# Mutating a minibinder against pectinesterase

The target was pectinesterase, with this sequence: MDGAHASAVRVGGDASAHFFKDCYIEGTVDFIFGSGTSIYMNSEIHVIPGDPVAFITAQARSSDKETTGFIFVHCSVTGSGQTAYLGRSWFPYGRVIFVNTFLSDVVNPEGWSDKMKPSNDRTSFFGEFKNEGPGSKTDKRVTFAKQLSEEEAKPFISLGFIDASSWLMPPPKL

The starting minibinder was: MEAKYLEDPKIIVEKKDGKYYLTIELHLEIDGEKTYVLIRFKELESEEEVEAQIKNGIEIIII

The two are predicted to dock like this:
């Protein structure tokens, strides 16, 4: 199932997880994408203006049986003066989750984009939980954005025990 | 999604106070759109860890 596309931060689609802790990552369009699993912890994700807009992620999970996805935990999404989406729905089962993350006002109030493939709204998993900052307001979010309950978010936010047993390889030592 | 390098990756390794800082800078074309990415790994513990992140970063990004 590796129709592999390279990107700035492309994550392979096998069982391996890639961990980015204490990193600084900046980019413009789909600069975090691929069909694999990656976890970003205590990292800054800096959005550089895109033309006409910026997109942080484009996760390419292709079925509901795959365990892959992108998780951002205790991160900061930074930038200014630009409308940016947390991600866009390129593939039917794309999965991206932001938890306990600061979202600056660079984040578009709609949060997520489906303008390329609106039929994917039904199968994508774009989740948010206990984020903060001006970009974290949810009253204008698109309907397919998921505001997670504490129980739904718990597997992704057990930081002392961020743990691949639920869907990922074991995380690196923190 | 298809991507290719627009120029060779830039890789910078710095050592400070016994720790390593790795910067990878890429200029890519993803599905016909140009994009720019910079990744900075902070406080890596050893040359082996730096080499592993370079390999992982290149493999993740280049395919």
């Amino acid at each position: 199932m590796d129709g592999a596309h390279a990107s700035a931060v492309r994550v392979g689609g096998d069982a391996s997880a890639h961990f980015f802790k204490d990193c600084y990552i900046e980019g413009t369009v789909d600069f975090i994408f691929g069909s694999g699993t990656s976890i970003y912890m205590n990292s800054e994700i800096h959005v550089i203006p895109g033309d006409p807009v910026a997109f942080i992620t484009a996760q390419a999970r292709s079925s509901d049986k795959e365990t892959t996805g992108f998780i951002f935990v205790h991160c900061s999404v930074t930038g200014s003066g630009q409308t940016a989406y947390l991600g866009r729905s390129w593939f039917p089962y794309g999965r991206v989750i932001f938890v306990n993350t600061f979202l600056s006002d660079v984040v578009n109030p709609e949060g997520w984009s489906d303008k390329m493939k609106p039929s994917n709204d039904r199968t994508s998993f774009f989740g948010e939980f206990k984020n903060e900052g001006p970009g974290s307001k949810t009253d204008k979010r698109v309907t397919f954005a998921k505001q997670l309950s504490e129980e739904e978010a718990k597997p992704f936010i057990s930081l002392g025990f961020i743990d691949a047993s639920s869907w990922l390889m074991p995380p690196p030592k923190l | 999604m298809e991507a290719k390098y627009l120029e060779d990756p830039k890789i910078i390794v710095e050592k400070k106070d016994g720790k390593y800082y790795l910067t990878i800078e890429l200029h890519l074309e993803i599905d016909g759109e140009k994009t720019y990415v910079l990744i900075r790994f902070k406080e890596l513990e050893s040359e082996e860890e730096v080499e592993a992140q370079i390999k992982n970063g290149i493999e993740i990004i280049i395919i």

All structures and outcomes here were computed, and binding was never measured.

## 1. Ile61Thr

The binder mutation Ile61Thr had a strongly negative predicted effect against the starting design, which remained the reference (the best design so far). Ile61, on the binder's helix, had rested against target Ser7, Ala8 and Val9 and formed a backbone hydrogen bond with Ser7. With threonine, the binder could not be placed reliably. A smaller, polar side chain probably suited this mostly nonpolar patch poorly.

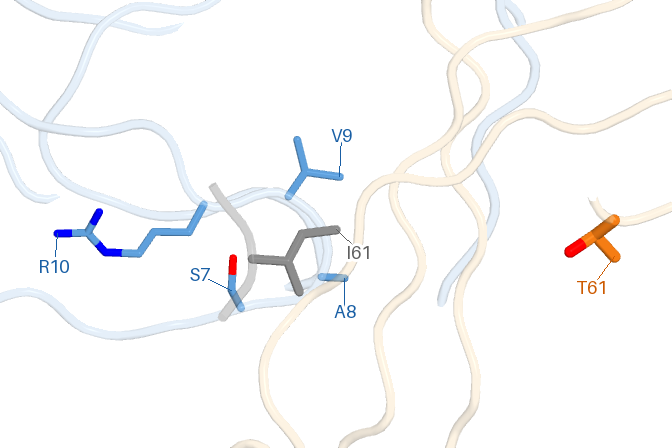
Ile61Thr overlaid on the reference pose, with the old side chain in gray, the new one in orange, and target Ser7, Ala8, Val9 and Arg10 in blue. Here and below, any dashes link polar atoms that lie close in one sampled model; the text counts only contacts that most of the models share.

## 2. Tyr36His

For Tyr36His the predicted effect was negative, and the reference stood. On the binder's fourth strand, Tyr36 had hydrogen-bonded to target Glu26, lain against Glu26 and Ile48, and paired its backbone with target Thr28. Histidine left the binding mode uncertain, perhaps because its shorter, more polar ring could not reach and cover the same surface.

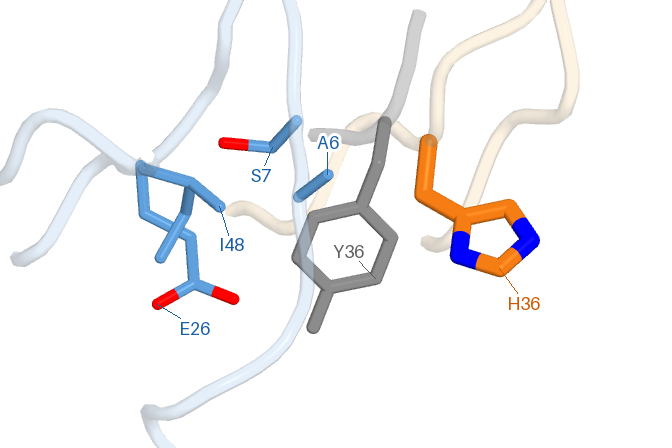
Tyr36His beside target Ala6, Ser7, Glu26 and Ile48.

## 3. Lys34Thr

Lys34Thr came out strongly negative in the prediction and was dropped. Lys34, also on the fourth strand, had only grazed target Thr28, yet the variant gave no dependable complex. The contacts did not explain so large a loss.

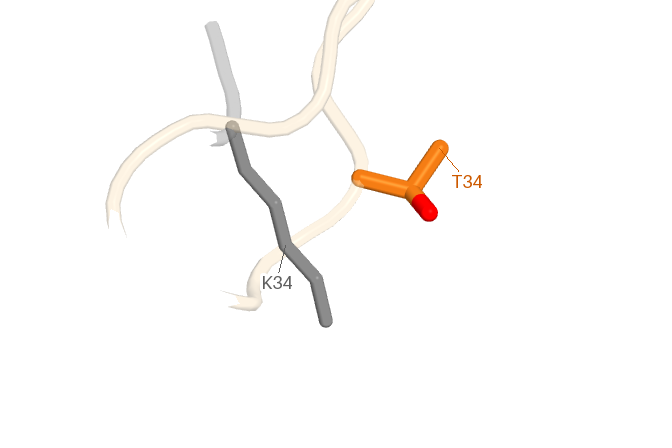
Lys34Thr overlaid on the reference pose, with no target residue near enough to draw.

## 4. Phe41Tyr

The predicted effect of Phe41Tyr was neutral, so phenylalanine stayed. At this fourth-strand position, either ring lay against target Phe20 and Cys23. The binder shifted, bringing its Thr35 against target Val29 and taking its Ile39 and Ile60 off target Val9. The site appeared to tolerate the added hydroxyl without benefiting from it.

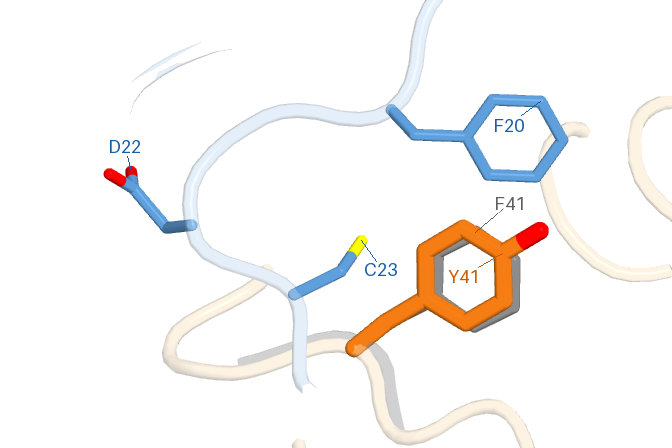
Phe41Tyr with target Phe20, Asp22 and Cys23.

## 5. Phe41Arg

Phe41Arg had a negative predicted effect and was not kept. Where the binder's phenylalanine had met target Phe20 and Cys23, arginine gave no trustworthy arrangement. Together with the tyrosine variant, this suggested that the hydrophobic site preferred an aromatic ring to a flexible, charged chain.

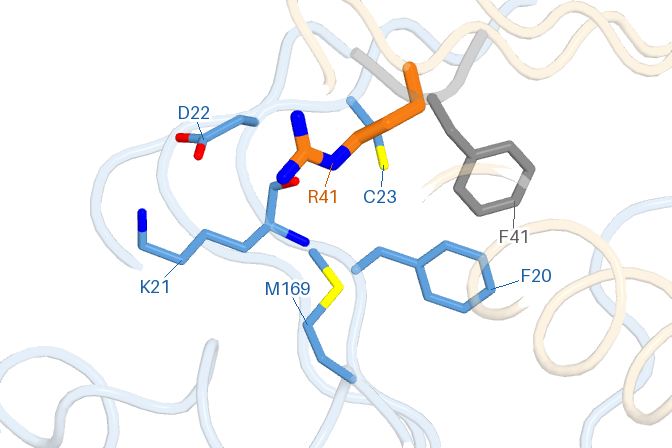
Phe41Arg among target Phe20, Lys21, Asp22, Cys23 and Met169.

## 6. Ala3Pro and Val37Leu

Together, Ala3Pro and Val37Leu were predicted to be neutral, and neither was carried forward. On the binder's first strand, proline settled against target Phe33, which alanine had only brushed. On the fourth strand, leucine kept valine's contact with target Phe31 but lost Ala8. The binder also moved, separating its Ile39 from target Val9 and its Ile60 from Val9 and Arg10. Gains and losses may have cancelled, but neither mutation was tested alone.

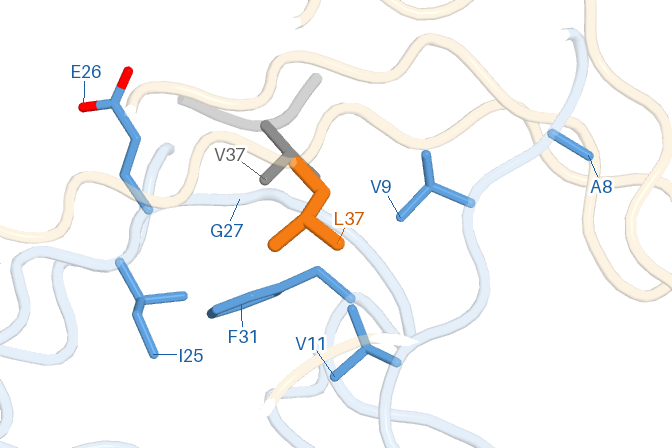
Val37Leu with nearby target residues, including Ala8, Val9, Ile25 and Phe31.

## 7. Ile60Ala

With Ile60Ala the predicted effect was positive, and this variant became the reference. From the helix, Ile60 had touched target Val9, Arg10, Val11, His18 and Phe20, with a backbone hydrogen bond to Arg10. Alanine retained only His18 and Phe20, and the binder repositioned.

Binder Leu28 now met target Phe33, binder Thr35 leaned on target Val29, and binder Gln53 hydrogen-bonded to the backbone of target Ala6. Binder Val37 and Ile39 left target Ala8 and Val9, respectively. Removing bulk may have let the whole binder seat better, even though the mutated residue itself touched less.

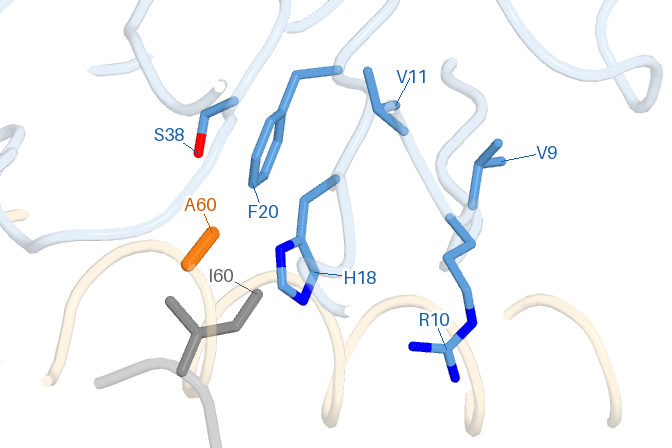
Ile60Ala near target Val9, Arg10, Val11, His18, Phe20 and Ser38.

## 8. Tyr36Leu

Tyr36Leu was discarded after a strongly negative prediction. In the reference, binder Tyr36 still engaged target Glu26, Thr28 and Ile48, whereas the leucine variant had no well-defined placement. Leucine is hydrophobic but has neither a flat ring nor a hydroxyl. Since histidine had also fared worse, the site probably favored tyrosine's combination of reach, aromatic surface and hydrogen bonding.

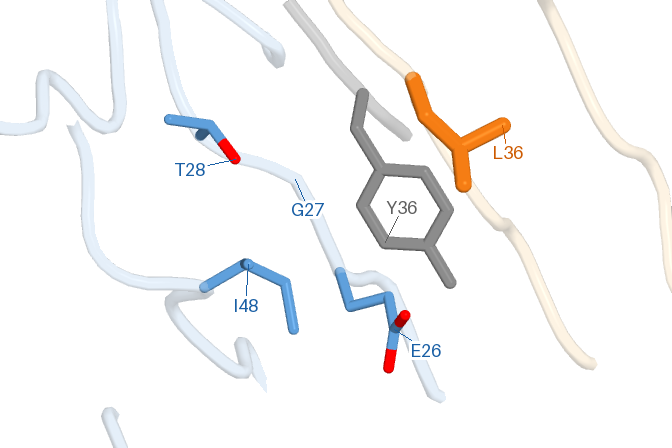
Tyr36Leu alongside target Glu26, Gly27, Thr28 and Ile48.

## 9. Gln53Ser

Gln53Ser gave a positive predicted effect and joined Ala60 in the reference. On the helix, serine preserved glutamine's hydrogen bond to the backbone of target Ala6 while giving up the packing against that residue. A hydrogen bond from the backbone of binder Tyr36 to target Thr28 also disappeared, as did the contacts of binder Ile63 with target Phe33 and Gly34. The contacts alone therefore did not explain the gain. One possibility is that a short side chain made the same bond while sacrificing less conformational freedom.

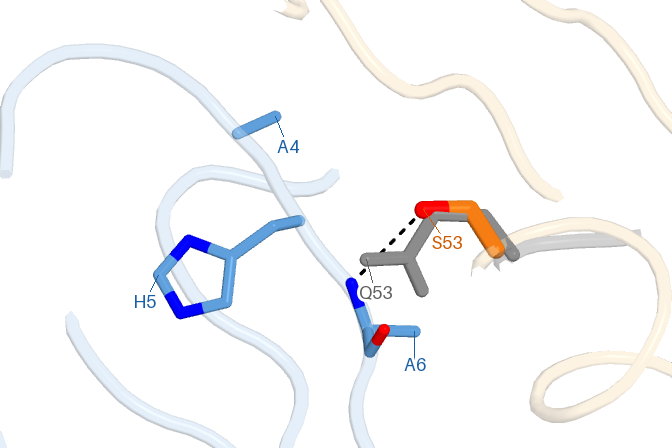
Gln53Ser next to target Ala4, His5 and Ala6.

## 10. Ala3Leu

The prediction for Ala3Leu was neutral, leaving the reference unchanged. Binder Ala3 by now rested on target Phe33, and leucine did the same. Elsewhere, binder Tyr36 regained packing against target Ile48. A methyl group seemed sufficient at position 3.

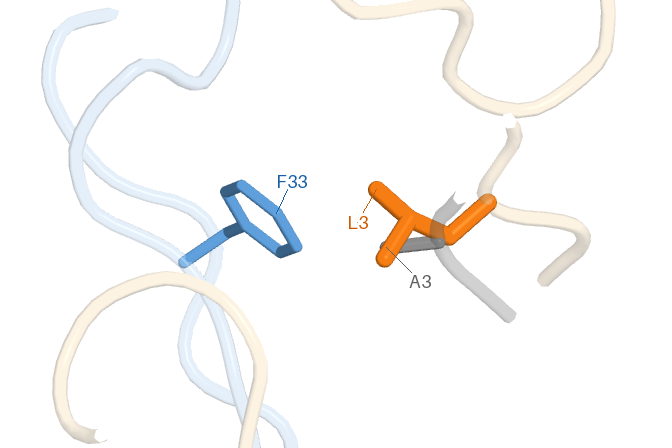
Ala3Leu and target Phe33.

## 11. Leu44Asn

A negative predicted effect followed Leu44Asn, so leucine stayed. On the fourth strand, Leu44 had sat against target Ala4, while asparagine only skimmed His5. Contacts gained by binder Ile30, Tyr36 and Lys42, with target Asp30, Ile48 and Asp22 respectively, did not compensate. The cost may have come from replacing a hydrophobic residue with a polar one that generally suits strands poorly.

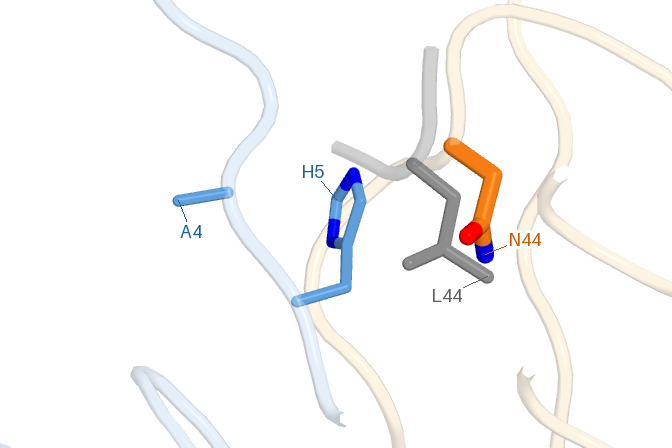
Leu44Asn by target Ala4 and His5.

## 12. Arg40Glu

The predicted effect of Arg40Glu was strongly negative, and arginine was retained. Both residues lay against target Tyr24 from the fourth strand and made the same backbone hydrogen bond to it. Elsewhere, binder Phe41 lost target Ala6 and binder Asn56 lost target Ala8, while binder Tyr36 picked up target Ile48. The local contacts did not account for the drop. Charge reversal was a plausible cause, since an aromatic face generally favors a cation over a carboxylate.

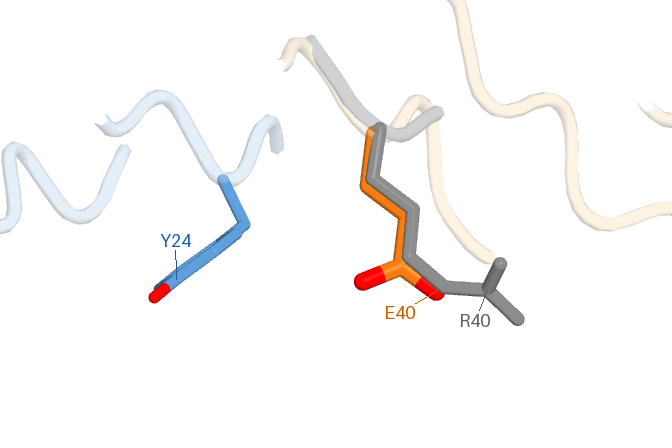
Arg40Glu with target Tyr24.

## 13. Asn56Ile

Asn56Ile was positive in the prediction and entered the reference alongside Ser53 and Ala60. On the helix, asparagine had hydrogen-bonded to the backbone of target Ala6 and touched Ala6, Ser7, Ala8 and His18. Isoleucine gave up the bond, kept those neighbors and also reached target Phe20. Covering this partly aromatic surface with a nonpolar side chain was apparently worth more than the hydrogen bond.

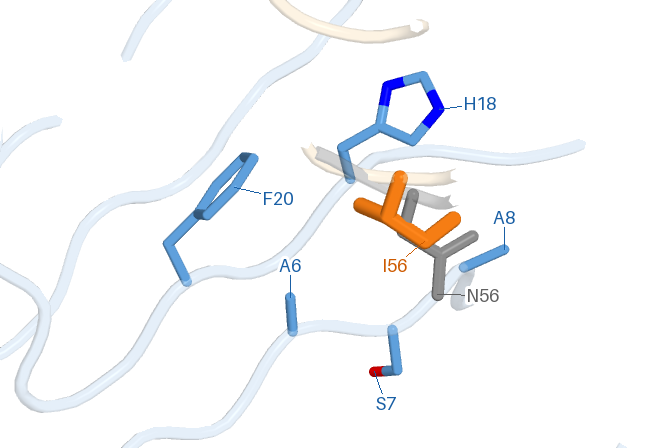
Asn56Ile amid target Ala6, Ser7, Ala8, His18 and Phe20.

## 14. Glu49Gln

Glu49Gln had a neutral predicted effect and was not adopted. Glu49, on the helix, had hardly reached target Ala4 and His5, whereas glutamine lay against His5. Binder Phe41 also gained His5, and binder Ser53 recovered its bond to the target Ala6 backbone, which had lapsed in the reference. Binder Leu44 lost target Ala4. These rearrangements brought no net advantage.

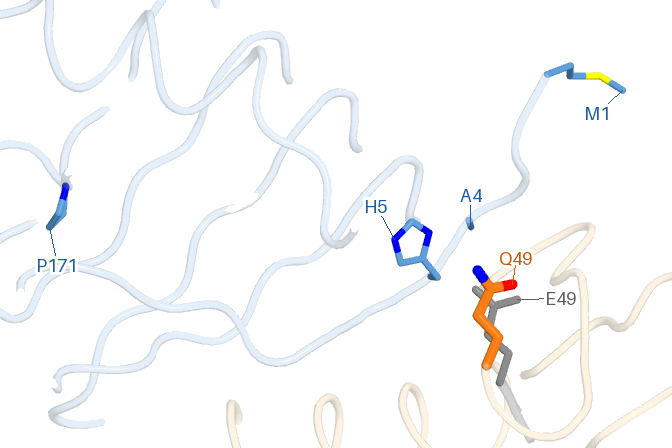
Glu49Gln near target Met1, Ala4, His5 and Pro171.

## 15. Glu49Arg

For Glu49Arg the predicted effect was neutral as well, and glutamate stayed. Arginine extended to target His5 and Met169, while binder Tyr36 lost its backbone pairing with target Thr28. With acidic, uncharged and basic residues faring alike, charge seemed to matter little at position 49.

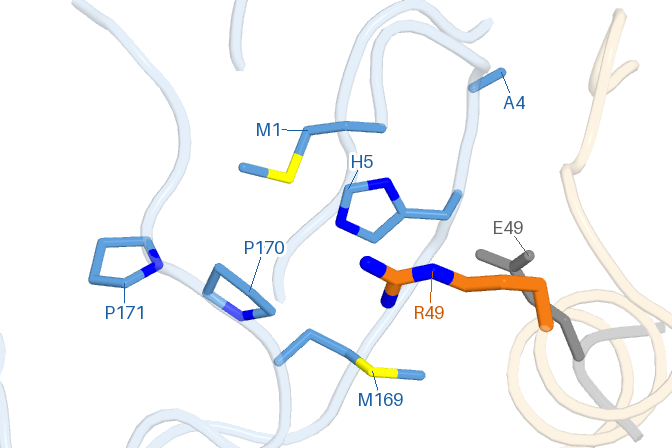
Glu49Arg with surrounding target residues, including His5, Met169 and Pro171.

## 16. Leu28Phe and Ala60Val

The pair Leu28Phe and Ala60Val had a negative predicted effect, and both were dropped. On the binder's third strand, phenylalanine touched target Phe33 just as leucine had. On the helix, valine kept target Phe20 but lost His18. A preference for a small residue at position 60 would fit the Ile60Ala result, although either mutation could have caused this loss.

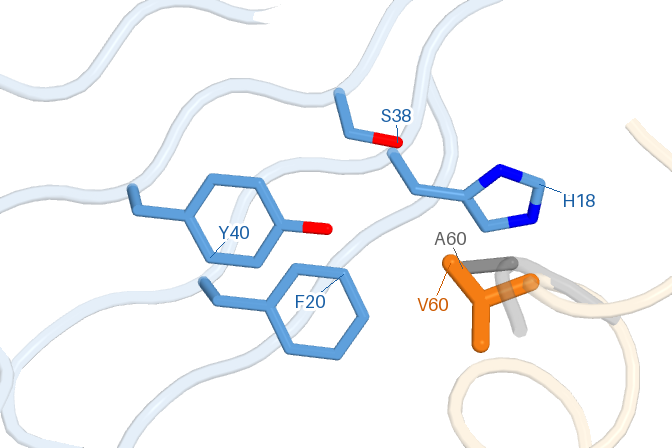
Ala60Val beside target His18, Phe20, Ser38 and Tyr40.

## 17. Leu44Val and Ile61Met

Combining Leu44Val with Ile61Met produced a positive predicted effect, and both were kept. Direct contact actually loosened at both positions. Binder Val44 only grazed target Ala4, and binder Met61 lightly brushed target Phe31, Phe33 and Tyr40, where isoleucine had rested on Phe33. Elsewhere, binder Phe41 gained target His5 and binder Ser53 regained its bond to the target Ala6 backbone.

Those same gains had accompanied the neutral Glu49Gln, so they were an incomplete explanation. Valine's preference for strands and methionine's for helices may have helped, but neither mutation could be credited alone.

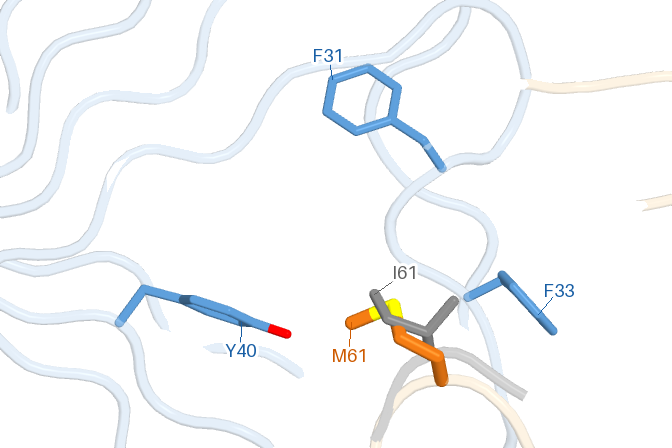
Ile61Met with target Phe31, Phe33 and Tyr40.

## The final design and what the target favored

Variant 17 was the best overall. It carried Leu44Val, Gln53Ser, Asn56Ile, Ile60Ala and Ile61Met, whose combined predicted effect against the start was strongly positive, and its interface was modelled with confidence.

Its sequence was: MEAKYLEDPKIIVEKKDGKYYLTIELHLEIDGEKTYVLIRFKEVESEEEVEASIKIGIEAMII

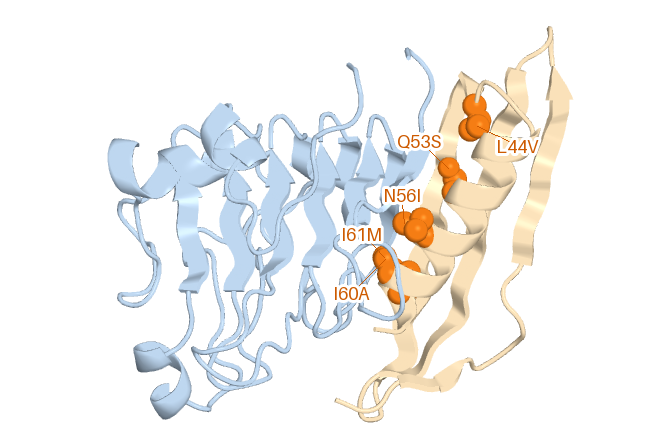
The final complex, with the target in pale blue, the binder in pale orange, and side chains that differ from the start as orange spheres.

The predictions favored an interface built on the binder's fourth strand, where Leu38, Arg40 and Lys42 paired their backbones with target Glu26, Tyr24 and Ala4. The preferred side chains there were tyrosine at 36 against target Glu26 and Ile48, arginine at 40 against target Tyr24, and an aromatic ring at 41 against target Phe20 and Cys23. Nonpolar binder residues Met1, Ala3, Leu28 and Ile30 gathered around target Phe33, and binder Glu33 formed a salt bridge with target Arg88, though that bridge was never tested.

On the helix, the predictions favored a short hydrogen-bonding residue at 53 for the target Ala6 backbone, with a hydrophobic residue at 56 and a small one at 60 facing target His18 and Phe20. Binder positions 3 and 49 were tolerant. The predictions argued against replacing Tyr36, and against glutamate at 40, arginine at 41, threonine at 34, bulk at 60, and small polar residues at 44 or 61.